# Side-chain swaps in an antibody Fv against a bacterial virulence factor domain-containing protein

The starting design is an antibody Fv that lays its CDR-H3 loop along a strand of its target, a bacterial virulence factor domain-containing protein.

Target sequence: MKLTSIYWRDIPAQVVGKQGRQRCKQELEPRFQQAIDRAAMRAGRGSSAAYLEDWRRETELLEGDLEQLVRERARALERRFPPAELERVVKAGGRAGASAR

Starting design: VH: EVQLVESGGGLVQPGGSLRLSCAASGFTFSSSYMNWVRQAPGKGLEWVGEIKNKRGLYTTHYAESVKGRFTISRDDSKNSLYLQMNSLKTEDTAVYYCAREPDTNGQLVRETDYDAPWGQGTTVTVSS VL: DIVMTQTPLSLSVTPGQPASISCKSSQSLLGPDGYYDLNWVLQKPGQSPQRLIYEASNRDSGVPDRFSGSGSGTDFTLKISRVEAEDVGVYYCMQSVLLRTFGQGTKLEIK

This is the structural model for those sequences.
Amino acid sequence: MKLTSIYWRDIPAQVVGKQGRQRCKQELEPRFQQAIDRAAMRAGRGSSAAYLEDWRRETELLEGDLEQLVRERARALERRFPPAELERVVKAGGRAGASAR
Amino acid sequence: EVQLVESGGGLVQPGGSLRLSCAASGFTFSSSYMNWVRQAPGKGLEWVGEIKNKRGLYTTHYAESVKGRFTISRDDSKNSLYLQMNSLKTEDTAVYYCAREPDTNGQLVRETDYDAPWGQGTTVTVSS
Amino acid sequence: DIVMTQTPLSLSVTPGQPASISCKSSQSLLGPDGYYDLNWVLQKPGQSPQRLIYEASNRDSGVPDRFSGSGSGTDFTLKISRVEAEDVGVYYCMQSVLLRTFGQGTKLEIK
């Protein structure tokens, strides 16, 4: 199966899994889309073209249960960005940056 | 049977207000995003706005032509979608449709199973 | 806003002949999830609109296989392999990658 993690810059938004003719998606908690909206405005990327340019995808091939893997990955992404970390990334225009490492 | 039935259209003077309703049945209304689309006489389709469901925090978005004048709301307990139209202009004269977009989040779906029905429309006429 | 431009705006076709409608967008319709969020909608005379195609090339349930969608990026096409009398109406392309925007419509008539 294919598992795709979807980000706006470095802020995660959703996970999509596909296996044969089936798919499942899991959006992260609403605070993530809210963070993306704020980060886009702060970075001057609020225009429709600029906003769309900054979406990126990370895809991997896995074996296992489609729904379970999608949900587990979504929860893992959420745990990487507790409120304080997400706020820092928003203030940096959606980029986690080398200083966060 | 999936149905969307718009109502509340009528004749109104410029500057007036009108509230449209859309009654939904035959599907889980609370698991749907909802849209308003309008069509002026003899013209094409124009998107008016959207409202997300509870999972999407009932977030709304509007076309620039109606922003600040129109408000979309919903009542999931009544399977109803609303459009409050204020400061109406003659260019708001149209047939207004409600349309469903399913929220497929967290569900296993086959690619061929998307369903996005439209209502029959209700007519709004803004003239002096 | 993403501008959607359709050509032709009007089309008159002999029954049994093919038809083709073009839709161009002012920017890419590639969604965050890697699908093109381009839809085709038909409004038959006196009826509400109905969606025919989603994600550029997927037919909705109950849509005859003589309808096909194709395209990528900013250029999309709806084809009807053999036009029938019941295909009369106005065809709209619609993007849903950033809110929603319709093309102007293409009126299909039988001559």
């Amino acid at each position: 199966m294919k598992l795709t993690s979807i980000y706006w810059r470095d802020i995660p938004a959703q996970v999509v899994g596909k296996q044969g003719r089936q798919r499942c998606k899991q959006e992260l908690e609403p605070r993530f889309q809210q963070a993306i909206d704020r980060a886009a405005m702060r970075a001057g990327r609020g225009s429709s073209a600029a906003y769309l340019e900054d979406w990126r995808r990370e895809t991997e091939l896995l074996e296992g249960d489609l729904e379970q893997l999608v949900r587990e990955r979504a929860r893992a992404l959420e745990r990487r960005f507790p409120p304080a970390e997400l706020e820092r990334v928003v203030k940096a225009g959606g980029r986690a940056g080398a200083s966060a490492r | 049977e999936v149905q969307l039935v718009e109502s509340g259209g009528g004749l109104v003077q410029p500057g007036g207000s009108l509230r449209l309703s859309c009654a939904a049945s035959g599907f889980t209304f609370s698991s749907s995003y909802m849209n308003w689309v309008r069509q002026a006489p003899g013209k094409g389709l124009e998107w008016v706005g959207e409202i997300k469901n509870k999972r999407g925090l009932y977030t709304t978005h509007y076309a620039e032509s109606v922003k600040g004048r129109f408000t979309i709301s919903r009542d999931d307990s009544k399977n109803s979608l609303y459009l409050q139209m204020n400061s109406l202009k003659t260019e708001d004269t149209a047939v207004y449709y409600c349309a469903r977009e399913p929220d497929t989040n967290g569900q296993l779906v086959r690619e061929t199973d998307y369903d996005a029905p439209w209502g029959q429309g209700t007519t709004v006429t803004v003239s002096s | 806003d993403i501008v959607m431009t359709q050509t032709p705006l009007s089309l008159s076709v002999t029954p049994g002949q093919p038809a083709s409608i073009s839709c161009k967008s002012s920017q890419s319709l590639l969604g965050p999830d890697g699908y093109y969020d381009l839809n085709w909608v038909l409004q038959k005379p006196g009826q509400s609109p109905q969606r025919l195609i989603y994600e550029a090339s997927n037919r909705d349930s109950g849509v005859p296989d003589r309808f096909s969608g194709s395209g990528s990026g900013t250029d999309f096409t709806l084809k009807i392999s053999r036009v029938e009398a019941e295909d009369v109406g106005v065809y709209y392309c619609m993007q849903s990658v950033l809110l929603r925007t319709f093309g102007q419509g293409t009126k299909l008539e039988i001559k």

All structures and binding effects described here are predicted by computation, and none is measured. Binder residues carry H: for the heavy chain or L: for the light chain, target residues have no prefix, and numbering is sequential along each chain.

In CDR-H3, H:G106 and H:V109 pair backbone to backbone with target K25 and R23. Target R23 also meets H:Y114, L:Y35 and L:E55, while H:R55 in CDR-H2 forms a salt bridge with target E27. The light chain covers a further patch, setting L:P32 on W55, L:V97 on L52 and L:L98 on S48. Each step is compared with the current lead, which at first is this design.

## Step 1: L:G34S

L:G34, in CDR-L1, only grazes target R57, and serine adds a small polar side chain. The L:G34S variant is predicted to lose affinity for the target, so it is dropped. No reliable pose emerges to explain the loss, though the loop may need a backbone shape that glycine adopts more easily.

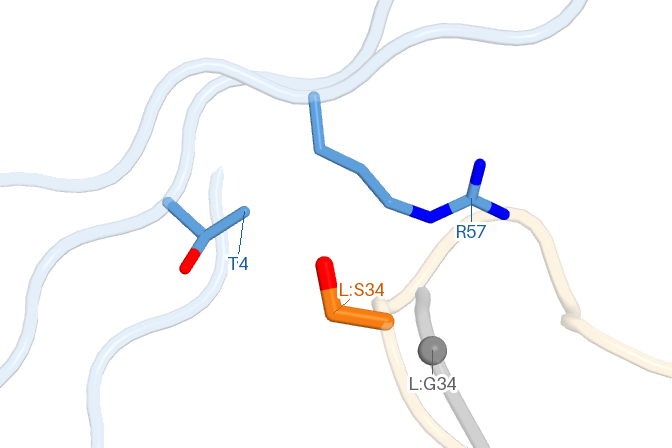
L:G34S near target T4 and R57, with the old side chain in gray, the new one in orange and target residues in blue. Here and below, any dashes link polar atoms that lie close in one sampled model; the discussion ignores those that don't recur across predictions.

## Step 2: H:N105G

H:N105, in CDR-H3, rests against target Q26 and E27 and hydrogen-bonds to the E27 backbone. The swap to glycine removes its side chain. The computed outcome for binding is a decline, and asparagine stays. The variant's contacts are uncertain, but lost packing and hydrogen bonding are a plausible cause.

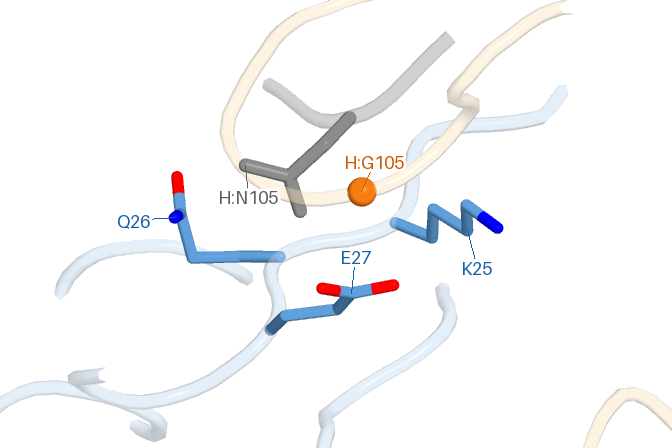
H:N105G, overlaid on the earlier design's pose, with target K25, Q26 and E27.

## Step 3: H:Q107E

H:Q107, in CDR-H3, brushes target R23, C24, K25 and E67. Glutamate keeps its size and adds a negative charge. The H:Q107E variant is expected to bind less avidly than the current lead and is set aside. It cannot be placed with confidence, so repulsion from target E67 is only a possible reason.

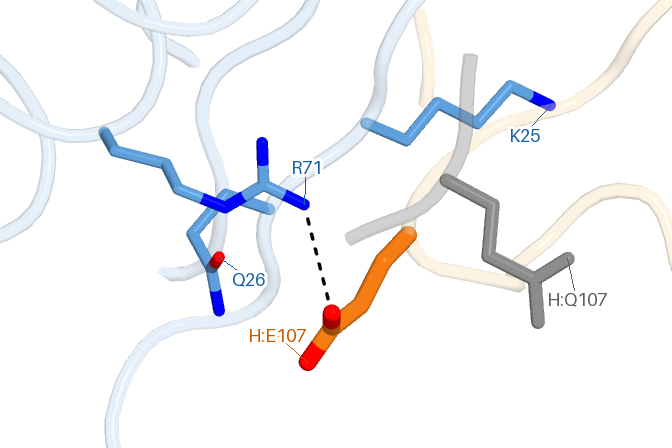
H:Q107E with target K25, Q26 and R71.

## Step 4: H:G106Q

H:G106 shares a backbone hydrogen bond with target K25, and glutamine adds a long side chain at that spot. The H:G106Q variant is predicted to lose affinity, so glycine is kept. Its binding geometry is unresolved, but a side chain could crowd the two backbones or bend the loop out of alignment.

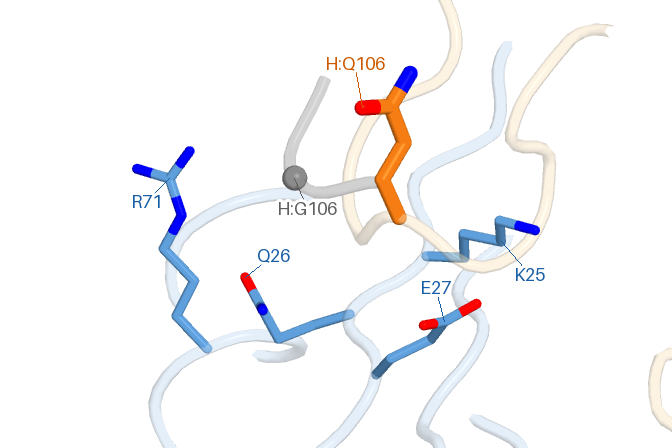
H:G106Q, overlaid on the earlier design's pose, with target K25, Q26, E27 and R71.

## Step 5: H:N105S

Serine offers a short hydroxyl side chain where H:N105 meets target Q26 and E27. The modelled outcome is a decline in binding, and the swap is discarded. There is no dependable structure to inspect. Serine can form hydrogen bonds, but it may lack the reach to reproduce asparagine's contacts.

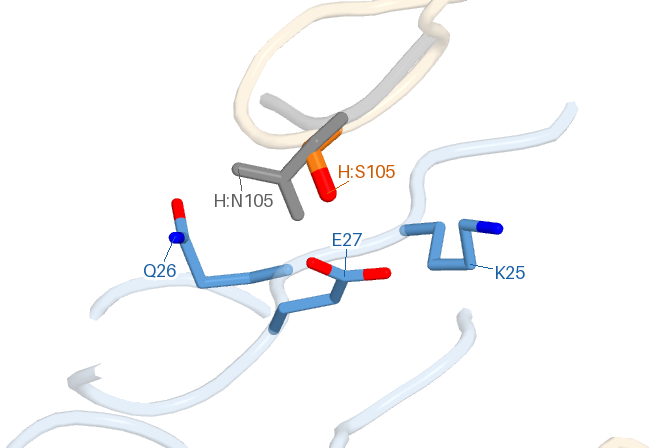
H:N105S beside target K25, Q26 and E27.

## Step 6: L:Y35W

L:Y35, in CDR-L1, lies against target R23, and tryptophan enlarges its aromatic surface. The L:Y35W variant is expected to bind less avidly than the current lead, which retains tyrosine. Where the new ring settles is unclear. It may be too bulky for a site where several binder residues converge on one arginine.

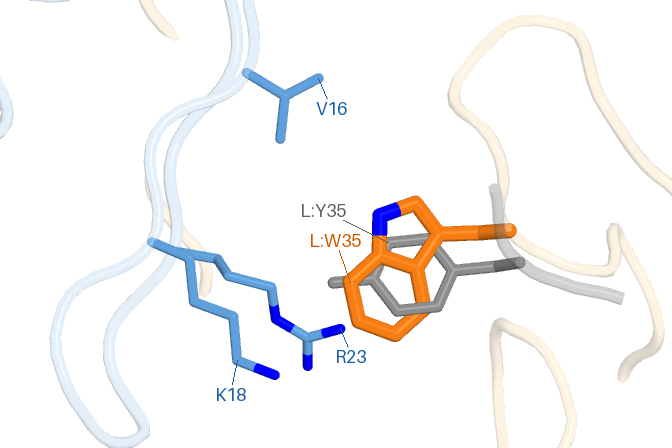
L:Y35W with target V16, K18 and R23.

## Step 7: L:P32E

L:P32, also in CDR-L1, sits on target W55 while its backbone hydrogen-bonds to R57. Glutamate replaces the rigid ring with a flexible, charged chain. The L:P32E variant is predicted to lose affinity and goes no further.

No trustworthy pose is available. Proline often fits well against aromatic rings and stiffens loops, and attraction to target R57 may not make up for losing those features.

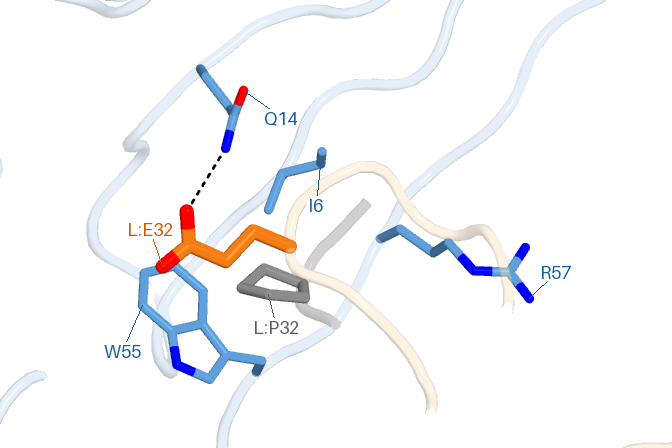
L:P32E among target I6, Q14, W55 and R57.

## Step 8: H:N105R

Arginine brings length and positive charge to the place where H:N105 contacts target Q26 and E27. The computed outcome is weaker binding, so the current lead stands. The new contacts cannot be assigned. With glycine, serine and arginine all faring worse, the position seems to depend on asparagine's particular size and hydrogen-bonding geometry.

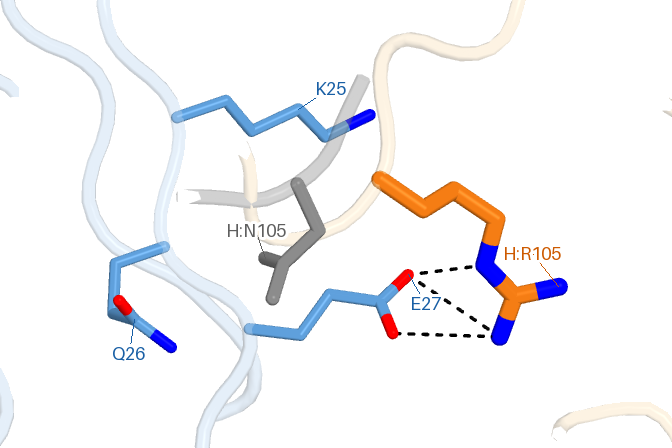
H:N105R beside target K25, Q26 and E27.

## Step 9: H:L108V

H:L108, in CDR-H3, nestles against target Q22 on the strand and L66 and E67 on a helix. Valine is shorter and also hydrophobic. The H:L108V variant is expected to bind more avidly and becomes the current lead.

Valine touches the same three residues, so the contacts alone do not explain the gain. Its branching close to the backbone favors an extended conformation, which may help the loop pair with the target strand.

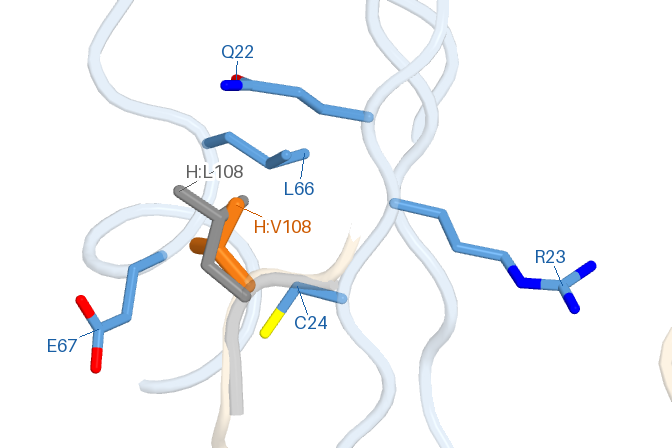
H:L108V with target Q22, R23, C24, L66 and E67.

## Step 10: H:R55K

H:R55, in CDR-H2, forms a salt bridge with target E27, and lysine preserves its charge. Added to H:L108V, the H:R55K swap is predicted to cost affinity, so arginine remains. The variant's pose is in doubt, but arginine's longer reach and broad guanidinium group may engage the carboxylate better than lysine's single amine.

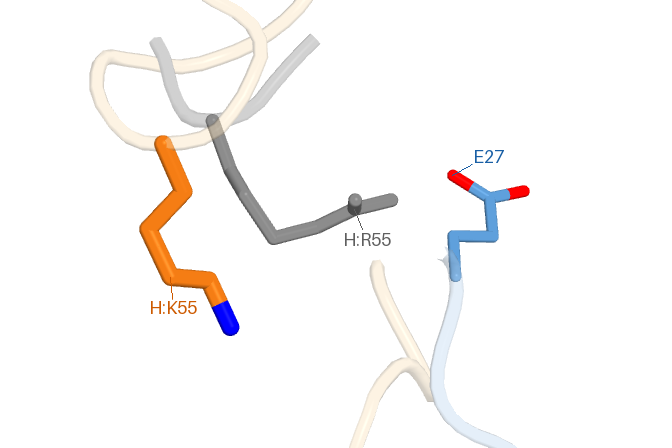
H:R55K with target E27.

## Step 11: H:G56K

The neighboring H:G56 makes no lasting contact with the target. The swap gives it a long, positively charged side chain. The modelled outcome is a large improvement in binding, and H:L108V+H:G56K becomes the current lead.

H:K56 forms its own salt bridge with target E27, and this second positive partner probably accounts for much of the gain. Elsewhere, H:E111 trades a salt bridge with target K18 for one with R21.

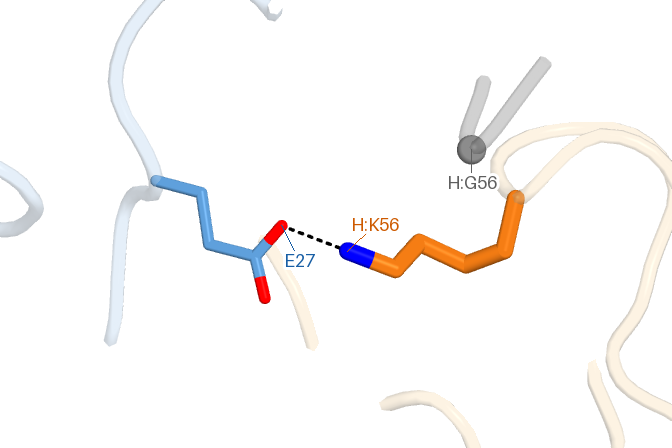
H:G56K with target E27.

## Step 12: H:T112G

H:T112, in CDR-H3, has no consistent partner on the target, and glycine strips away its side chain. The H:T112G variant is expected to bind more avidly than the current lead, so the swap is carried forward with the other two.

Glycine makes no steady contact either. However, the adjacent H:E111 gains salt bridges with target K18 and R23, and L:L98 regains the contact with S48 seen at the start. The benefit seems indirect, perhaps arising from a backbone that can turn more freely.

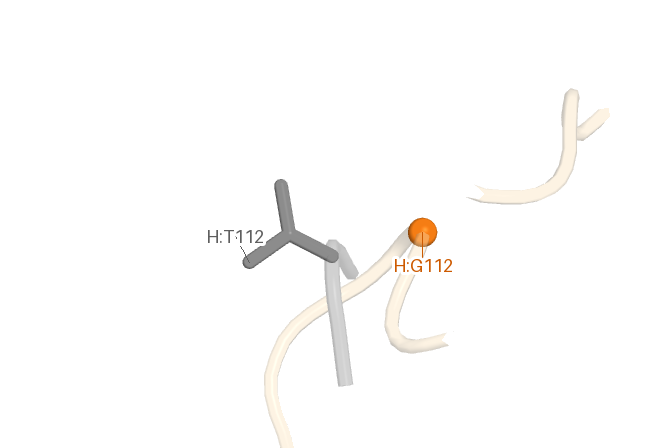
H:T112G, with no target residue near enough to be drawn.

## Step 13: H:E111Y

Besides its salt bridges with target K18 and R23, H:E111 leans on R21 and pairs with its backbone. Tyrosine exchanges the charge for an aromatic ring. The H:E111Y variant is predicted to keep roughly the affinity of the current lead and is not adopted.

H:Y111 retains the backbone pairing, adds another hydrogen bond to R21 and lies against both R21 and R23. The two salt bridges disappear, as does the contact between L:Y35 and R23, so gains and losses may cancel.

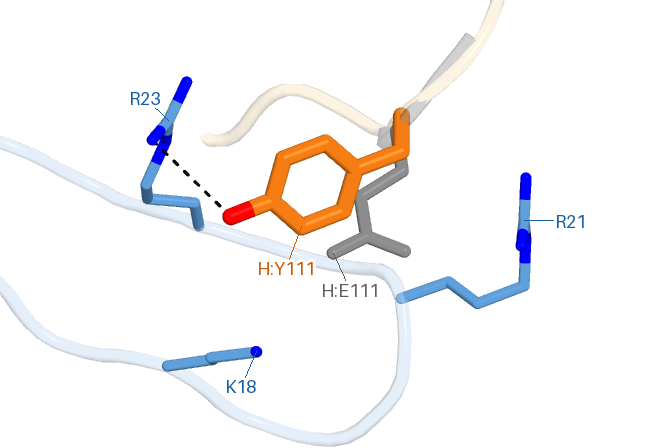
H:E111Y with target K18, R21 and R23.

## Step 14: H:V109W

H:V109 rests on target R23 and hydrogen-bonds to it backbone to backbone. The swap installs a much larger tryptophan. The computed outcome is essentially no change in binding, and valine stays.

H:W109 keeps both interactions, while H:E111 picks up a backbone hydrogen bond to R21 and packing against R23. The backbone pairing, which either residue can supply, probably matters more here than side-chain size.

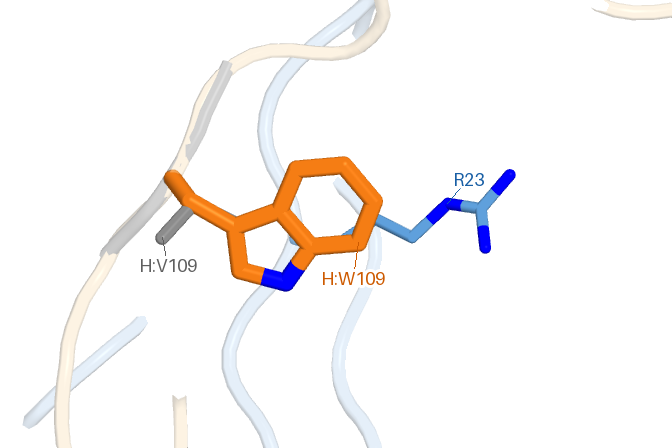
H:V109W with target R23.

## Step 15: H:R110Q

H:R110, in CDR-H3, only skims target R21 and Q22, and glutamine removes its charge. The H:R110Q variant is expected to bind about as well as the current lead, which is left unchanged. H:Q110 touches the same two residues just as lightly, suggesting that neither side chain contributes much.

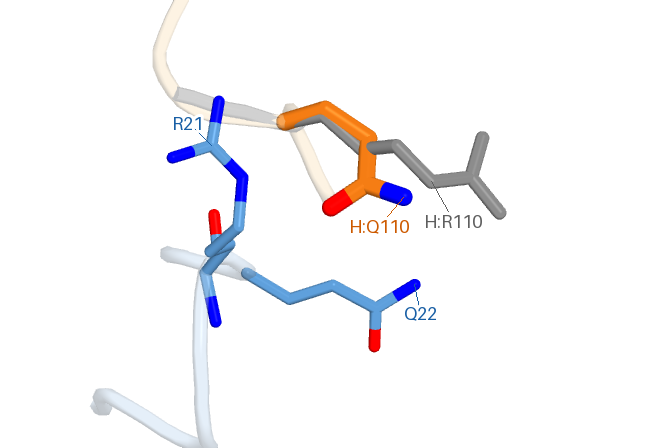
H:R110Q with target R21 and Q22.

## The resulting design: H:L108V+H:G56K+H:T112G

The best design in the series carries H:L108V+H:G56K+H:T112G. It is predicted to bind far better than the starting design, and its interface is modelled with confidence.

Final design: VH: EVQLVESGGGLVQPGGSLRLSCAASGFTFSSSYMNWVRQAPGKGLEWVGEIKNKRKLYTTHYAESVKGRFTISRDDSKNSLYLQMNSLKTEDTAVYYCAREPDTNGQVVREGDYDAPWGQGTTVTVSS VL: DIVMTQTPLSLSVTPGQPASISCKSSQSLLGPDGYYDLNWVLQKPGQSPQRLIYEASNRDSGVPDRFSGSGSGTDFTLKISRVEAEDVGVYYCMQSVLLRTFGQGTKLEIK

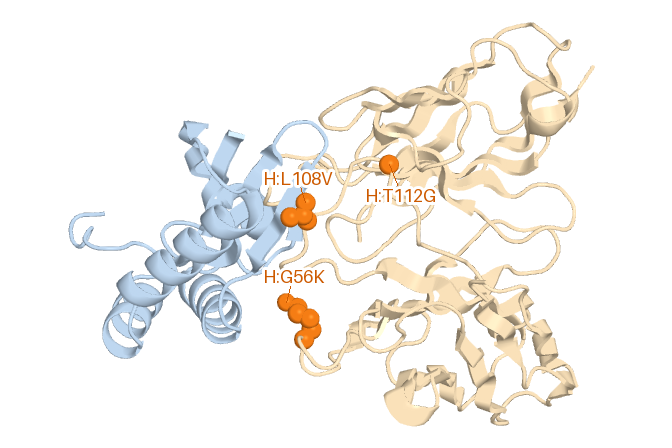
The whole final complex, with the target in pale blue, the binder in pale orange and side chains that differ from the start as orange spheres.

## What this target wants from a binder

The predictions favor a CDR-H3 that runs along the target backbone, with H:G106, H:V109 and H:E111 pairing with K25, R23 and R21. They prefer asparagine at H:105, glycine at H:106 and a compact valine at H:108, which in the final model touches target Q22, C24, L66 and E67. Glycine is also favored at H:112, despite having no steady contact there. There is more latitude at H:109, H:110 and H:111, where tryptophan, glutamine and tyrosine, respectively, are each tolerated without a predicted gain.

Around this pairing, the models favor two positive partners for target E27, arginine at H:55 and lysine at H:56. Target R23 is met by the acidic H:E111 and L:E55 and by the ring of L:Y35. On the light chain's other patch, proline at L:32 suits target W55, while the hydrophobic L:V97 and L:L98, which are not varied here, cover L52 and S48.

The predictions argue against adding side chains at H:G106 or L:G34, placing glutamate at H:107 or L:32, and enlarging L:Y35 to tryptophan. They also caution against assuming that similar residues are interchangeable at polar contacts, since both H:N105S and H:R55K are expected to weaken binding.